Designing a minibinder against a YfiR family protein

An arginine stands at one edge of this binding site, a long, positively charged side chain beside a stretch of leucines and valines. The target is a YfiR family protein from Cytophagales, possibly a single domain of it, and the binder is a helical minibinder of 68 residues. Every structure here is computed, and every verdict on binding comes from a prediction of the interface, with nothing measured.

Target sequence: MRSASIILFILSSFHFANVVSAQSQEKVYALLMLSFAKGIQWPDLPSGQKFTIGVLEYPPLAAELTTSVGSSKIGTHTVEIKEFAHADEVSNCQIIFIPAYKARQLAQVVNKLGKSSVLIVTNKTDLIQKGSDVNFVLVDGKLRYEVNCKRIEARGMKISSTVRGRGIVVDL

Starting binder: MSIFEEFLENYDFDEEDADYLLDQAIDYALLLAGEDDGGDDEEERARAEARLERRLRRFFERKRRRRR

Predicted starting complex, target first:
Amino acid sequence: MRSASIILFILSSFHFANVVSAQSQEKVYALLMLSFAKGIQWPDLPSGQKFTIGVLEYPPLAAELTTSVGSSKIGTHTVEIKEFAHADEVSNCQIIFIPAYKARQLAQVVNKLGKSSVLIVTNKTDLIQKGSDVNFVLVDGKLRYEVNCKRIEARGMKISSTVRGRGIVVDL
Amino acid sequence: MSIFEEFLENYDFDEEDADYLLDQAIDYALLLAGEDDGGDDEEERARAEARLERRLRRFFERKRRRRR
């Protein structure tokens, strides 16, 4: 009886969150990030190397990325989802997601990565101006993403016209 | 297999087909984000999802026939 009551209470709380959103935010972010992985070309990614998607201190997104990717590949690369505990641990990835509640670590990640060909994805107002490459925003209640094509291309990544065209281009 | 899982499969697409699929995958993901504006929009979104899914299924069926 206690287990059934706990499960019912948790499901009720989860149901309230789902009534506010059609899908979990993490699932939507995961699908968009995997689309970016297919729609952007990274320089110097040798055959046999994994395509690594990093997540800074956001376990629900890491879990959703793992589920959404399954056994699929990006090109010929197997996909690895890697969680980082702190900005100074970020390394050896093609994409890094920095959640809004870790926005204060963005500058540290940008400094650590330097000119490395790593796509930086965020979801907080104004972070595209502070060094992220793609930033999820709500515009009139609908999810959109800002994209800084100039910054992405300056680090050797090639962005498809489709990823650019579906985004809000912010060339700083 | 969901339509997005099929998008992730590594088919040998030419550039135009790959661009089409990427556009549809991004559209699908943004559509799944949903709206917080009511039940009527939910029903219309469900119809839009169904139309999108049908288009993508036809696309993949055509490509499978050509590879045979």

At the start, the binder's first helix lays Phe4, Phe7 and Leu8 along target Leu31, Leu34, Ser35 and Lys38. Its second helix runs from the arginine, target Arg166, across to target Val28 and Leu143. All swaps are in the binder, and each variant is built on the best design so far and compared with it.

Variant 1. Asp19Leu, Ile26Tyr, Leu30Ile and Glu35Val together rank lower than the start. Ile26 originally rests on target Val163 and Arg166, and Leu30 on target Leu32 and Leu143, while the other two positions contribute little contact. A bulky ring and a differently branched chain may fit these spots poorly, but the variant has no reliable pose in which to check.

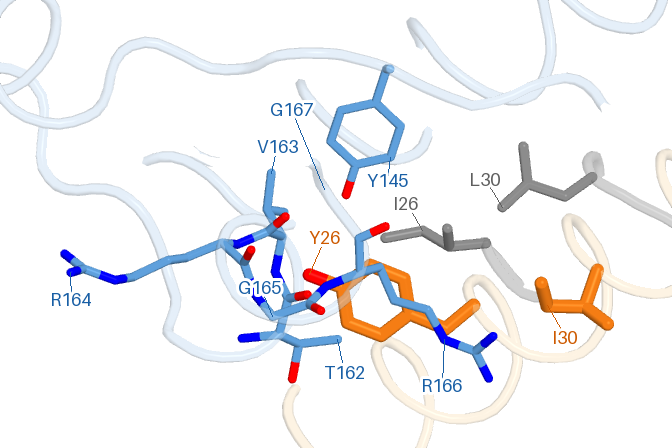
Ile26Tyr and Leu30Ile overlaid on the earlier pose near target Tyr145, Val163 and Arg166, with old side chains gray, new ones orange and target residues blue. Dashes in these pictures mark polar contacts in a single prediction; the text goes by what most predictions agree on, which may be fewer bonds.

Variant 2. With Ile26Val, Leu32Ala and Ala33Phe, predicted affinity is lower, and the binder's placement becomes uncertain. The first two swaps trim side chains that touch target Val163, Arg166 and Gln23. The third puts a ring where only a methyl group meets target Val28 and Leu143, so crowding is as plausible as lost packing.

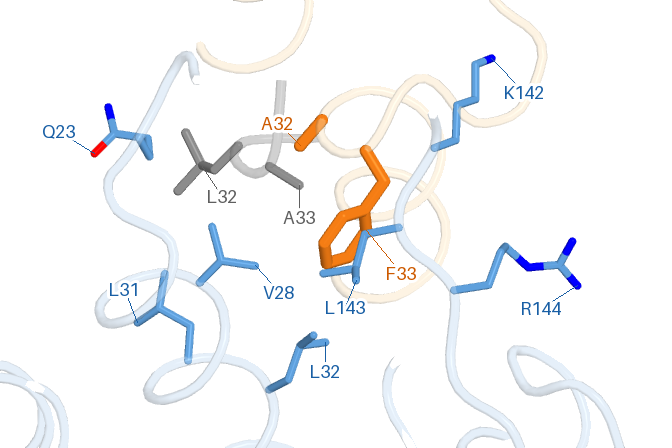
Ala33Phe and Leu32Ala on the earlier pose, near target Gln23, Val28 and Leu143.

Variant 3. The set Glu9Arg, Leu22Ile and Ala29Leu underperforms in silico. Glu9 only grazes target Lys38 and Ser72, but Leu22 lies against target Ser35, Gly39 and Thr162, and Ala29 against target Leu31 and Leu32. No dependable pose emerges. Both of these contacts stay nonpolar, so shape may be the trouble, although a new positive charge near target Lys38 could also matter.

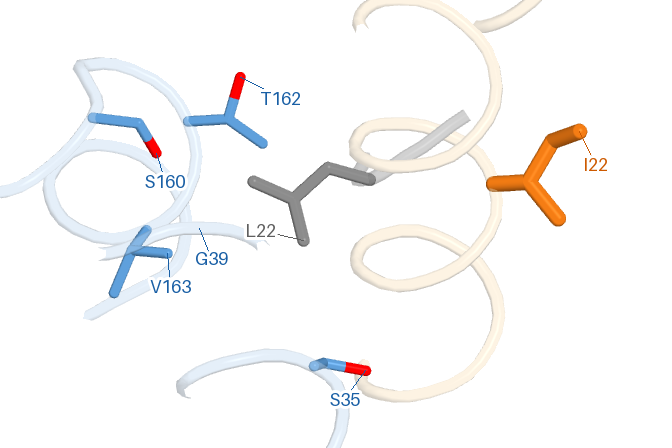
Leu22Ile on the earlier pose, beside target Ser35, Gly39 and Thr162.

Variant 4. Ile26Pro with Leu30Arg is predicted to be harmful, and leaves the binding mode unresolved. Proline lacks the backbone NH that a helix needs, and arginine brings charge to the spot where Leu30 covers target Leu32 and Leu143. Either could unsettle the second helix.

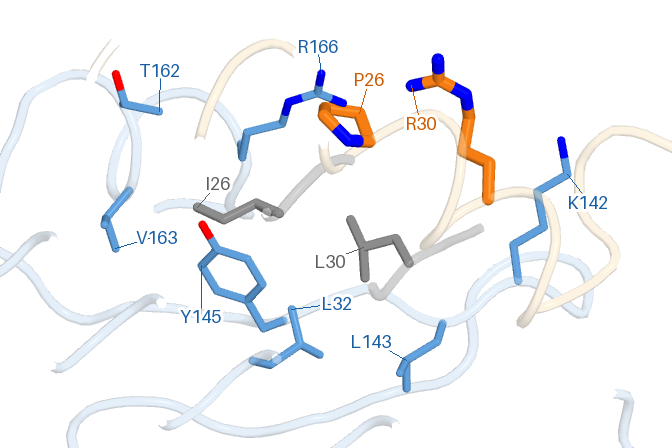
Ile26Pro and Leu30Arg on the earlier pose, near target Leu32, Leu143 and Arg166.

Variant 5. Phe4Tyr, Leu8Ile, Asp27Ala and Leu30Ala rank lower as a group. The first two reshape side chains that share target Leu34, Ala27 cannot keep the salt bridge to target Arg166, and Ala30 offers little to target Leu32 and Leu143. With no trustworthy pose, the costs cannot be separated, and the starting design stays in place.

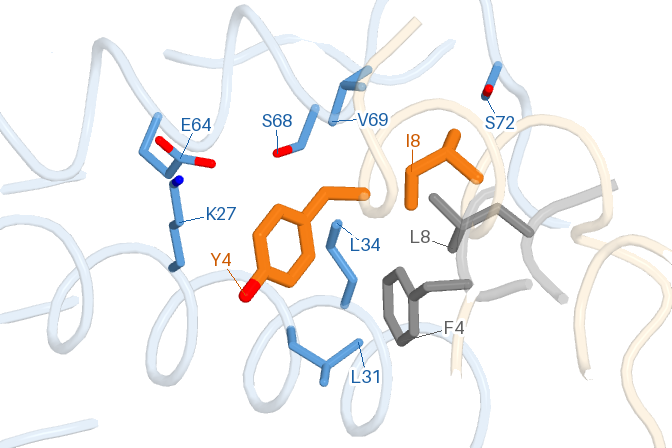
Leu8Ile and Phe4Tyr near target Leu31, Leu34 and Ser72.

Variant 6. Glu9Ala and Leu30Phe outperform the start in silico, and both are carried forward. Phe30 keeps leucine's contacts with target Leu32 and Leu143 and extends to target Arg144 and Tyr145, while Ala9 merely brushes target Ser72. A flat ring covering more of this strand is the likeliest source of the gain. The pose also shifts: binder Glu5 pairs with target Lys27, and binder Phe4 leaves target Leu31 and Leu34.

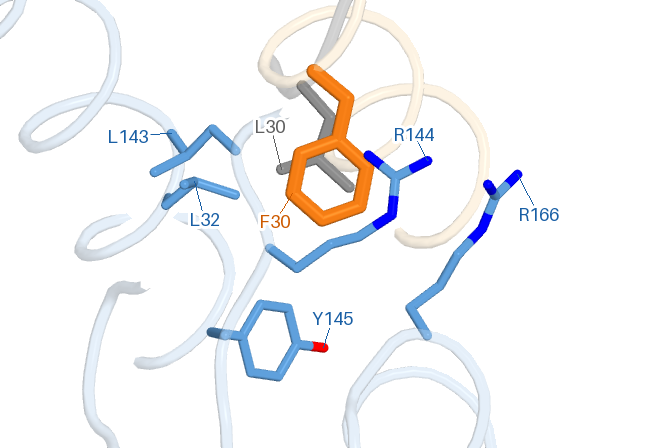
Leu30Phe with target Leu32, Leu143, Arg144 and Tyr145.

Variant 7. After Ala9Ser, Phe30Met and Ala33Val, predicted affinity is far lower. Flexible methionine replaces the ring that spans target Leu32 and Tyr145, and valine, a weaker helix former than alanine, adds bulk against target Val28 and Leu143. These seem likelier causes than the peripheral serine, though the model cannot place the variant with confidence.

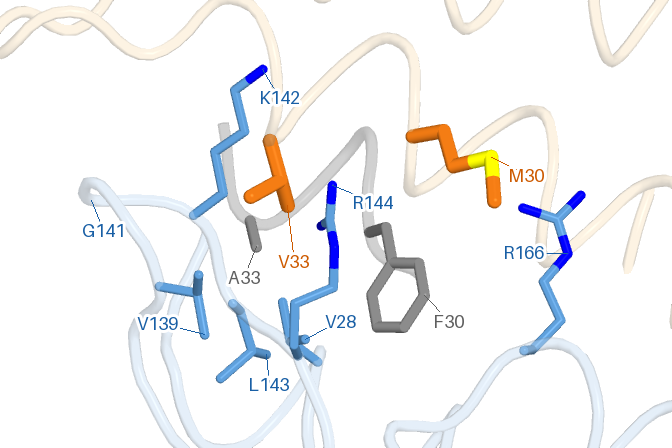
Phe30Met and Ala33Val on the earlier pose, near target Val28, Leu143 and Arg144.

Variant 8. Asp19Glu, Ala25Ser and Asp27Tyr rank much lower, without a settled pose. Asp19 and Ala25 make only glancing contacts, with target Thr162 and Ser35 respectively, whereas Asp27 forms a salt bridge with target Arg166. Tyrosine cannot supply that negative charge, which makes it the main suspect.

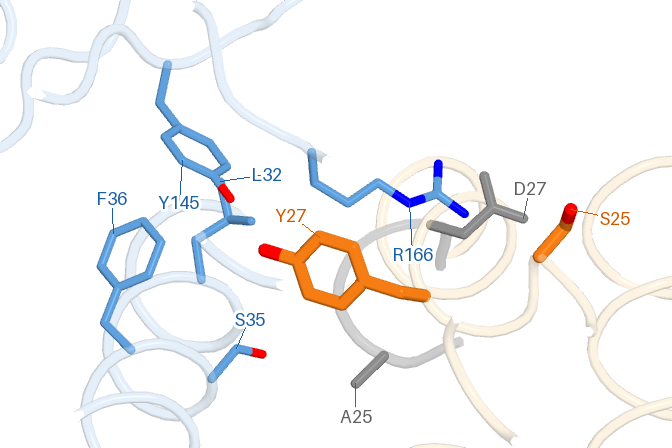
Asp27Tyr and Ala25Ser on the earlier pose, near target Ser35 and Arg166.

Variant 9. Combining Leu22Trp, Glu35His and Asp36Thr is predicted to be very harmful. Leu22 fits among target Ser35, Gly39, Thr162 and Val163, a space that may be too shallow for tryptophan. Glu35 touches target Lys142, and Asp36 has no lasting partner. The new contacts are unknown because the pose is unreliable.

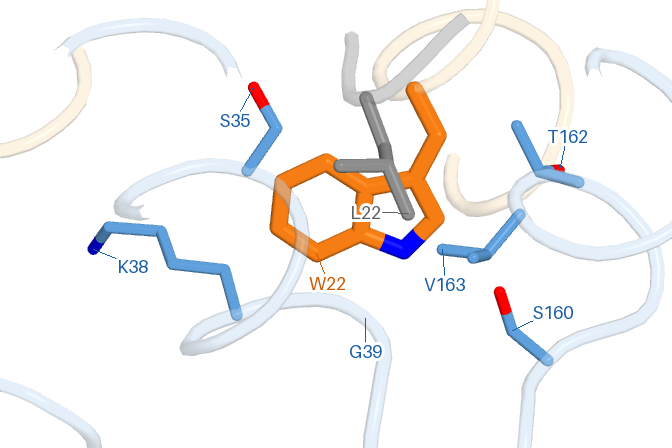
Leu22Trp on the earlier pose, among target Ser35, Gly39, Thr162 and Val163.

Variant 10. Ala25Leu, Gly34Asp and Asp36Ile rank higher, giving a new best design so far. Where alanine hardly reaches target Ser35, Leu25 presses on it and on target Leu34. Ile36 turns an idle position into a contact with target Gln23 and Ser24, and Asp34 comes just within reach of target Lys142. Added nonpolar surface probably helps. As the pose moves, binder Leu8 picks up target Leu31, and the salt bridge from binder Glu5 to target Lys27 goes.

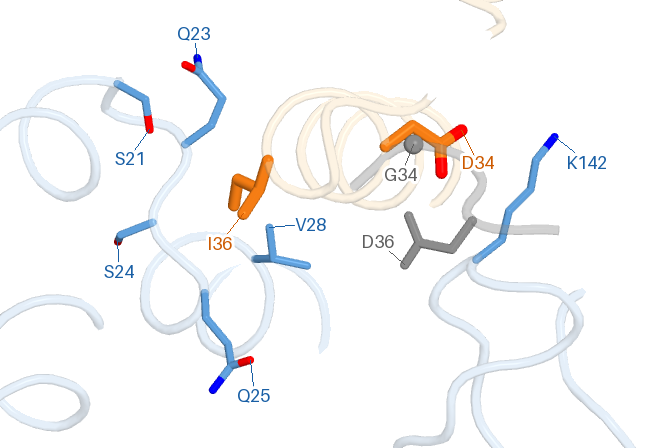
Asp36Ile and Gly34Asp near target Gln23, Ser24 and Lys142, with the old binder laid onto the new pose.

Variant 11. Asn10Ala, Tyr11Asp, Asp23Asn and Arg45Lys raise predicted affinity, and all are kept. Tyr11 had leaned on target Lys38. Now Asp11 skims target Gly75 and Thr76, and the backbones of binder Ala10 and Phe7 gain hydrogen bonds to that lysine, perhaps because the ring is out of the way. Asn23 replaces a salt bridge to target Arg166 with a hydrogen bond, and position 45 stays off the interface. The pose shifts again, returning binder Phe4 to target Leu34 while binder Leu25 leaves it.

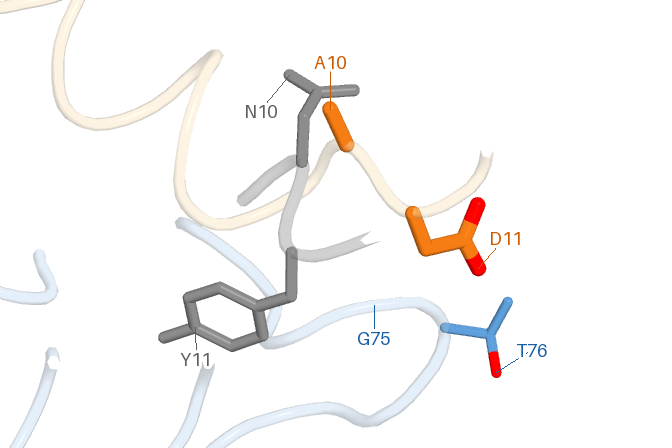
Tyr11Asp and Asn10Ala beside target Gly75 and Thr76, with the old binder laid onto the new pose.

Variant 12. The pair Glu5Gln and Leu31Asp is predicted to be helpful and joins the best design so far. Glu5 simply rests on target Ser72. Gln5 adds packing on target Val69, a hydrogen bond to that residue's backbone, and another from its own backbone to target Ser72. An amide can donate to a backbone carbonyl, as a carboxylate cannot, which may explain the gain. Binder position 31 has no steady contact in either form.

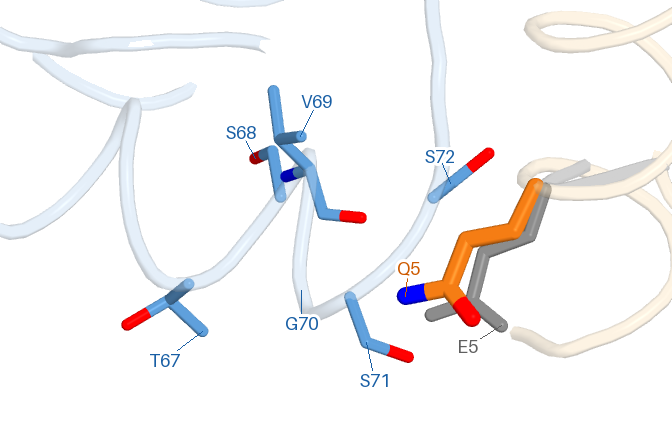
Glu5Gln beside target Ser68, Val69 and Ser72.

Variant 13. Gln5Ile with Glu49Leu underperforms badly in silico. Ile5 still touches target Ser72, but the hydrogen bonds and the packing on target Val69 disappear, and binder Leu25 loses target Leu31. Position 49 gives up only a faint contact with target Lys27, so the missing amide is the more probable cause.

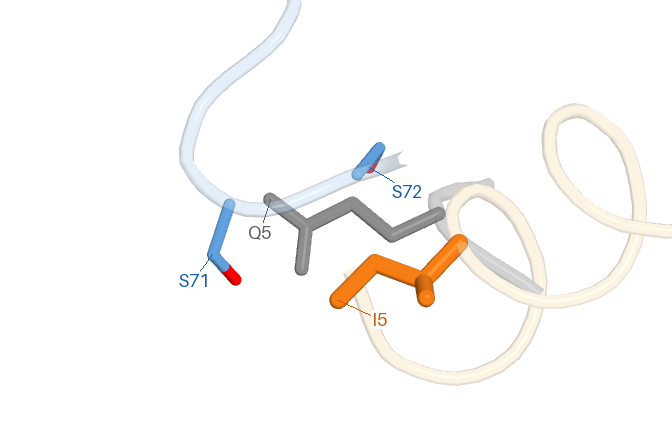
Gln5Ile near target Ser71 and Ser72, with the old binder laid onto the new pose.

Variant 14. Ala10Asp, Asp11Leu, Phe30Trp and Ile36Ser rank far lower. Asp10 keeps the backbone bond to target Lys38, Leu11 settles on target Gly75, and Trp30 meets the same partners as phenylalanine, so the larger ring reaches nothing new. Ser36 lets go of target Ser24, while binder Leu8 and Leu32 lose their packing on target Lys38 and Val28 respectively. These scattered losses may contribute, but they do not clearly explain so large a drop.

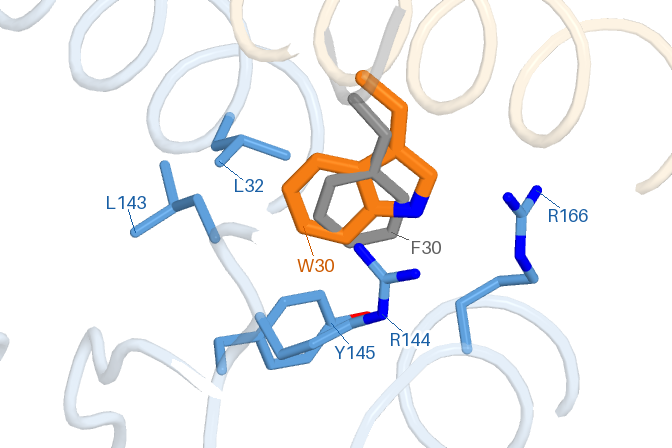
Phe30Trp with target Leu32, Arg144, Tyr145 and Arg166.

Variant 15. Predicted affinity falls steeply with Leu22Phe, Phe30Arg and Leu32Pro, and no clear pose remains. A rigid ring replaces the leucine on target Ser35 and Thr162, a charge replaces the ring on target Leu32 and Tyr145, and proline enters the helix where it meets target Lys27 and Val28. Any one of these might be enough.

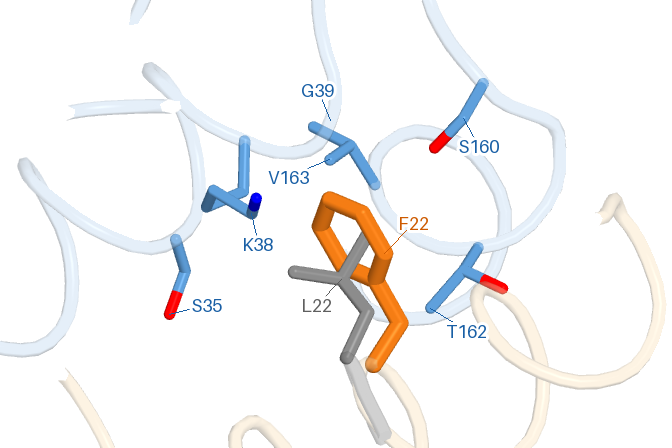
Leu22Phe on the earlier pose, near target Ser35, Gly39 and Thr162.

Variant 16. Asp17Glu, Ala18Leu and Asp19Glu outperform the best design so far in silico and are carried forward. Their own contacts hardly show why: Glu17 has no partner, Leu18 just grazes target Lys38, and Glu19 loses aspartate's hydrogen bond to target Thr162. Glutamate favors helices more than aspartate does, so the second helix may be steadier. Elsewhere, binder Gln5 gains a bond to the backbone of target Ser68, binder Ile26 reaches target Leu32, and binder Phe30 leaves target Arg166. Asp19Glu also appears in variant 8, where the other swaps now look more responsible.

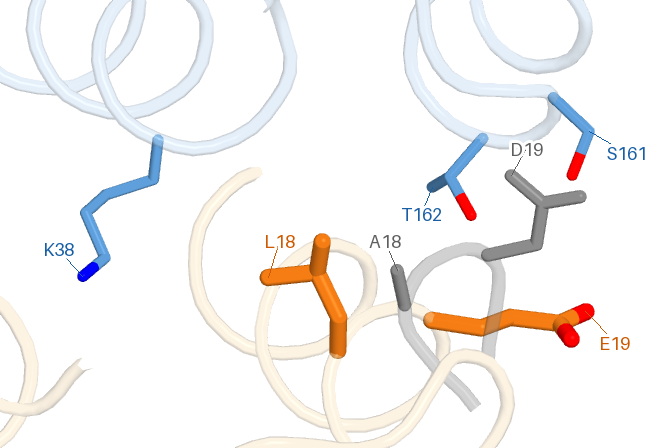
Asp19Glu and Ala18Leu near target Lys38 and Thr162.

Variant 17. Leu8Glu, Asp37Thr and Glu49Trp are predicted to be strongly harmful. Glu8 forms a salt bridge with target Lys38 but gives up leucine's packing on target Leu34, Lys38 and Val69 and its backbone bonds to target Lys38 and Gly75. Binder Gln5 also loses its bonds to target Ser68 and Val69. Thr37 drops a slight touch on target Gly141, and Trp49 a salt bridge to target Lys27. Despite new packing by binder Asp11, Leu18 and Leu21, the charge pair seems a poor exchange for a nonpolar anchor.

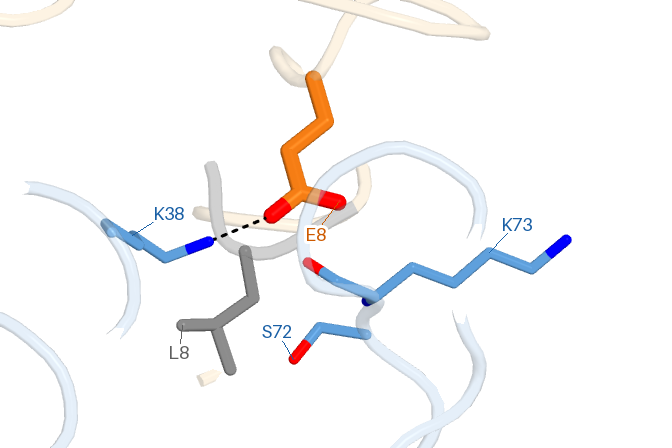
Leu8Glu near target Lys38, Ser72 and Lys73, with the old binder laid onto the new pose.

Variant 18. Asp34Gln, Glu49Tyr and Arg57Glu are predicted to be harmless, ranking about level, and are not adopted. The salt bridges from Asp34 to target Lys142 and from Glu49 to target Lys27 both vanish, and position 57 remains away from the target. These outlying charge pairs appear dispensable, which points further toward positions 5 and 8 in variants 13 and 17.

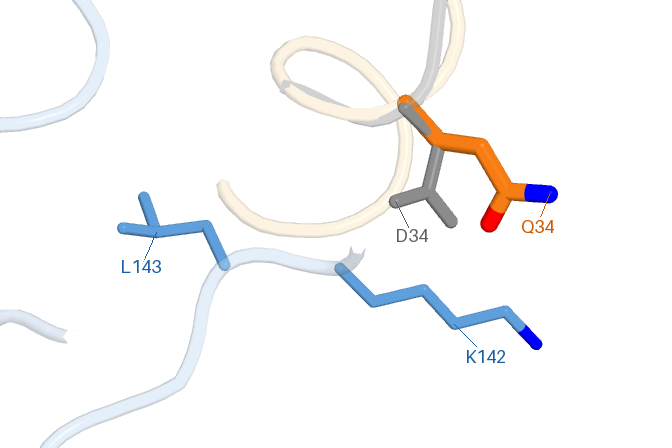
Asp34Gln beside target Lys142 and Leu143.

The overall best is variant 16, which accumulates the swaps of variants 6, 10, 11, 12 and 16. It ranks far higher than the start, and its interface is predicted with confidence.

Final binder: MSIFQEFLAADDFDEEELEYLLNQLIDYAFDLADEIDGGDDEEEKARAEARLERRLRRFFERKRRRRR

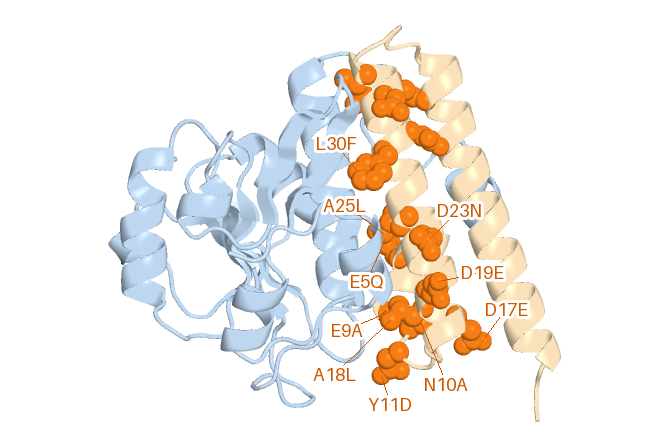
The whole final complex, with the target pale blue, the binder pale orange and side chains that differ from the start as orange spheres.

Because the swaps come in groups, the preferences at single positions are inferences. The predictions favor nonpolar cover over the target's Val28, Leu31, Leu32 and Leu34. In the binder, that means Phe4 and Leu8 on the first helix, and Leu25 and Ile26 on the second, with small alanines at 29 and 33. Leu22 suits the spot by target Gly39 and Thr162, Phe30 spreads over target Leu143 to Tyr145, and Ile36 extends the interface to target Ser24.

Around this core, the predictions favor well-placed polar groups: an amide at binder position 5 for the backbone of target Ser68 and Val69, binder backbone at 7, 8 and 10 for target Lys38, and binder Asn23 and Asp27 for target Arg166. The salt bridges to target Lys27 and Lys142 seem optional. What the predictions disfavor is charge at binder positions 8 and 30, aromatic bulk at 22, 26 and 33, proline within the second helix, and removal of the amide at 5 or the acid at 27.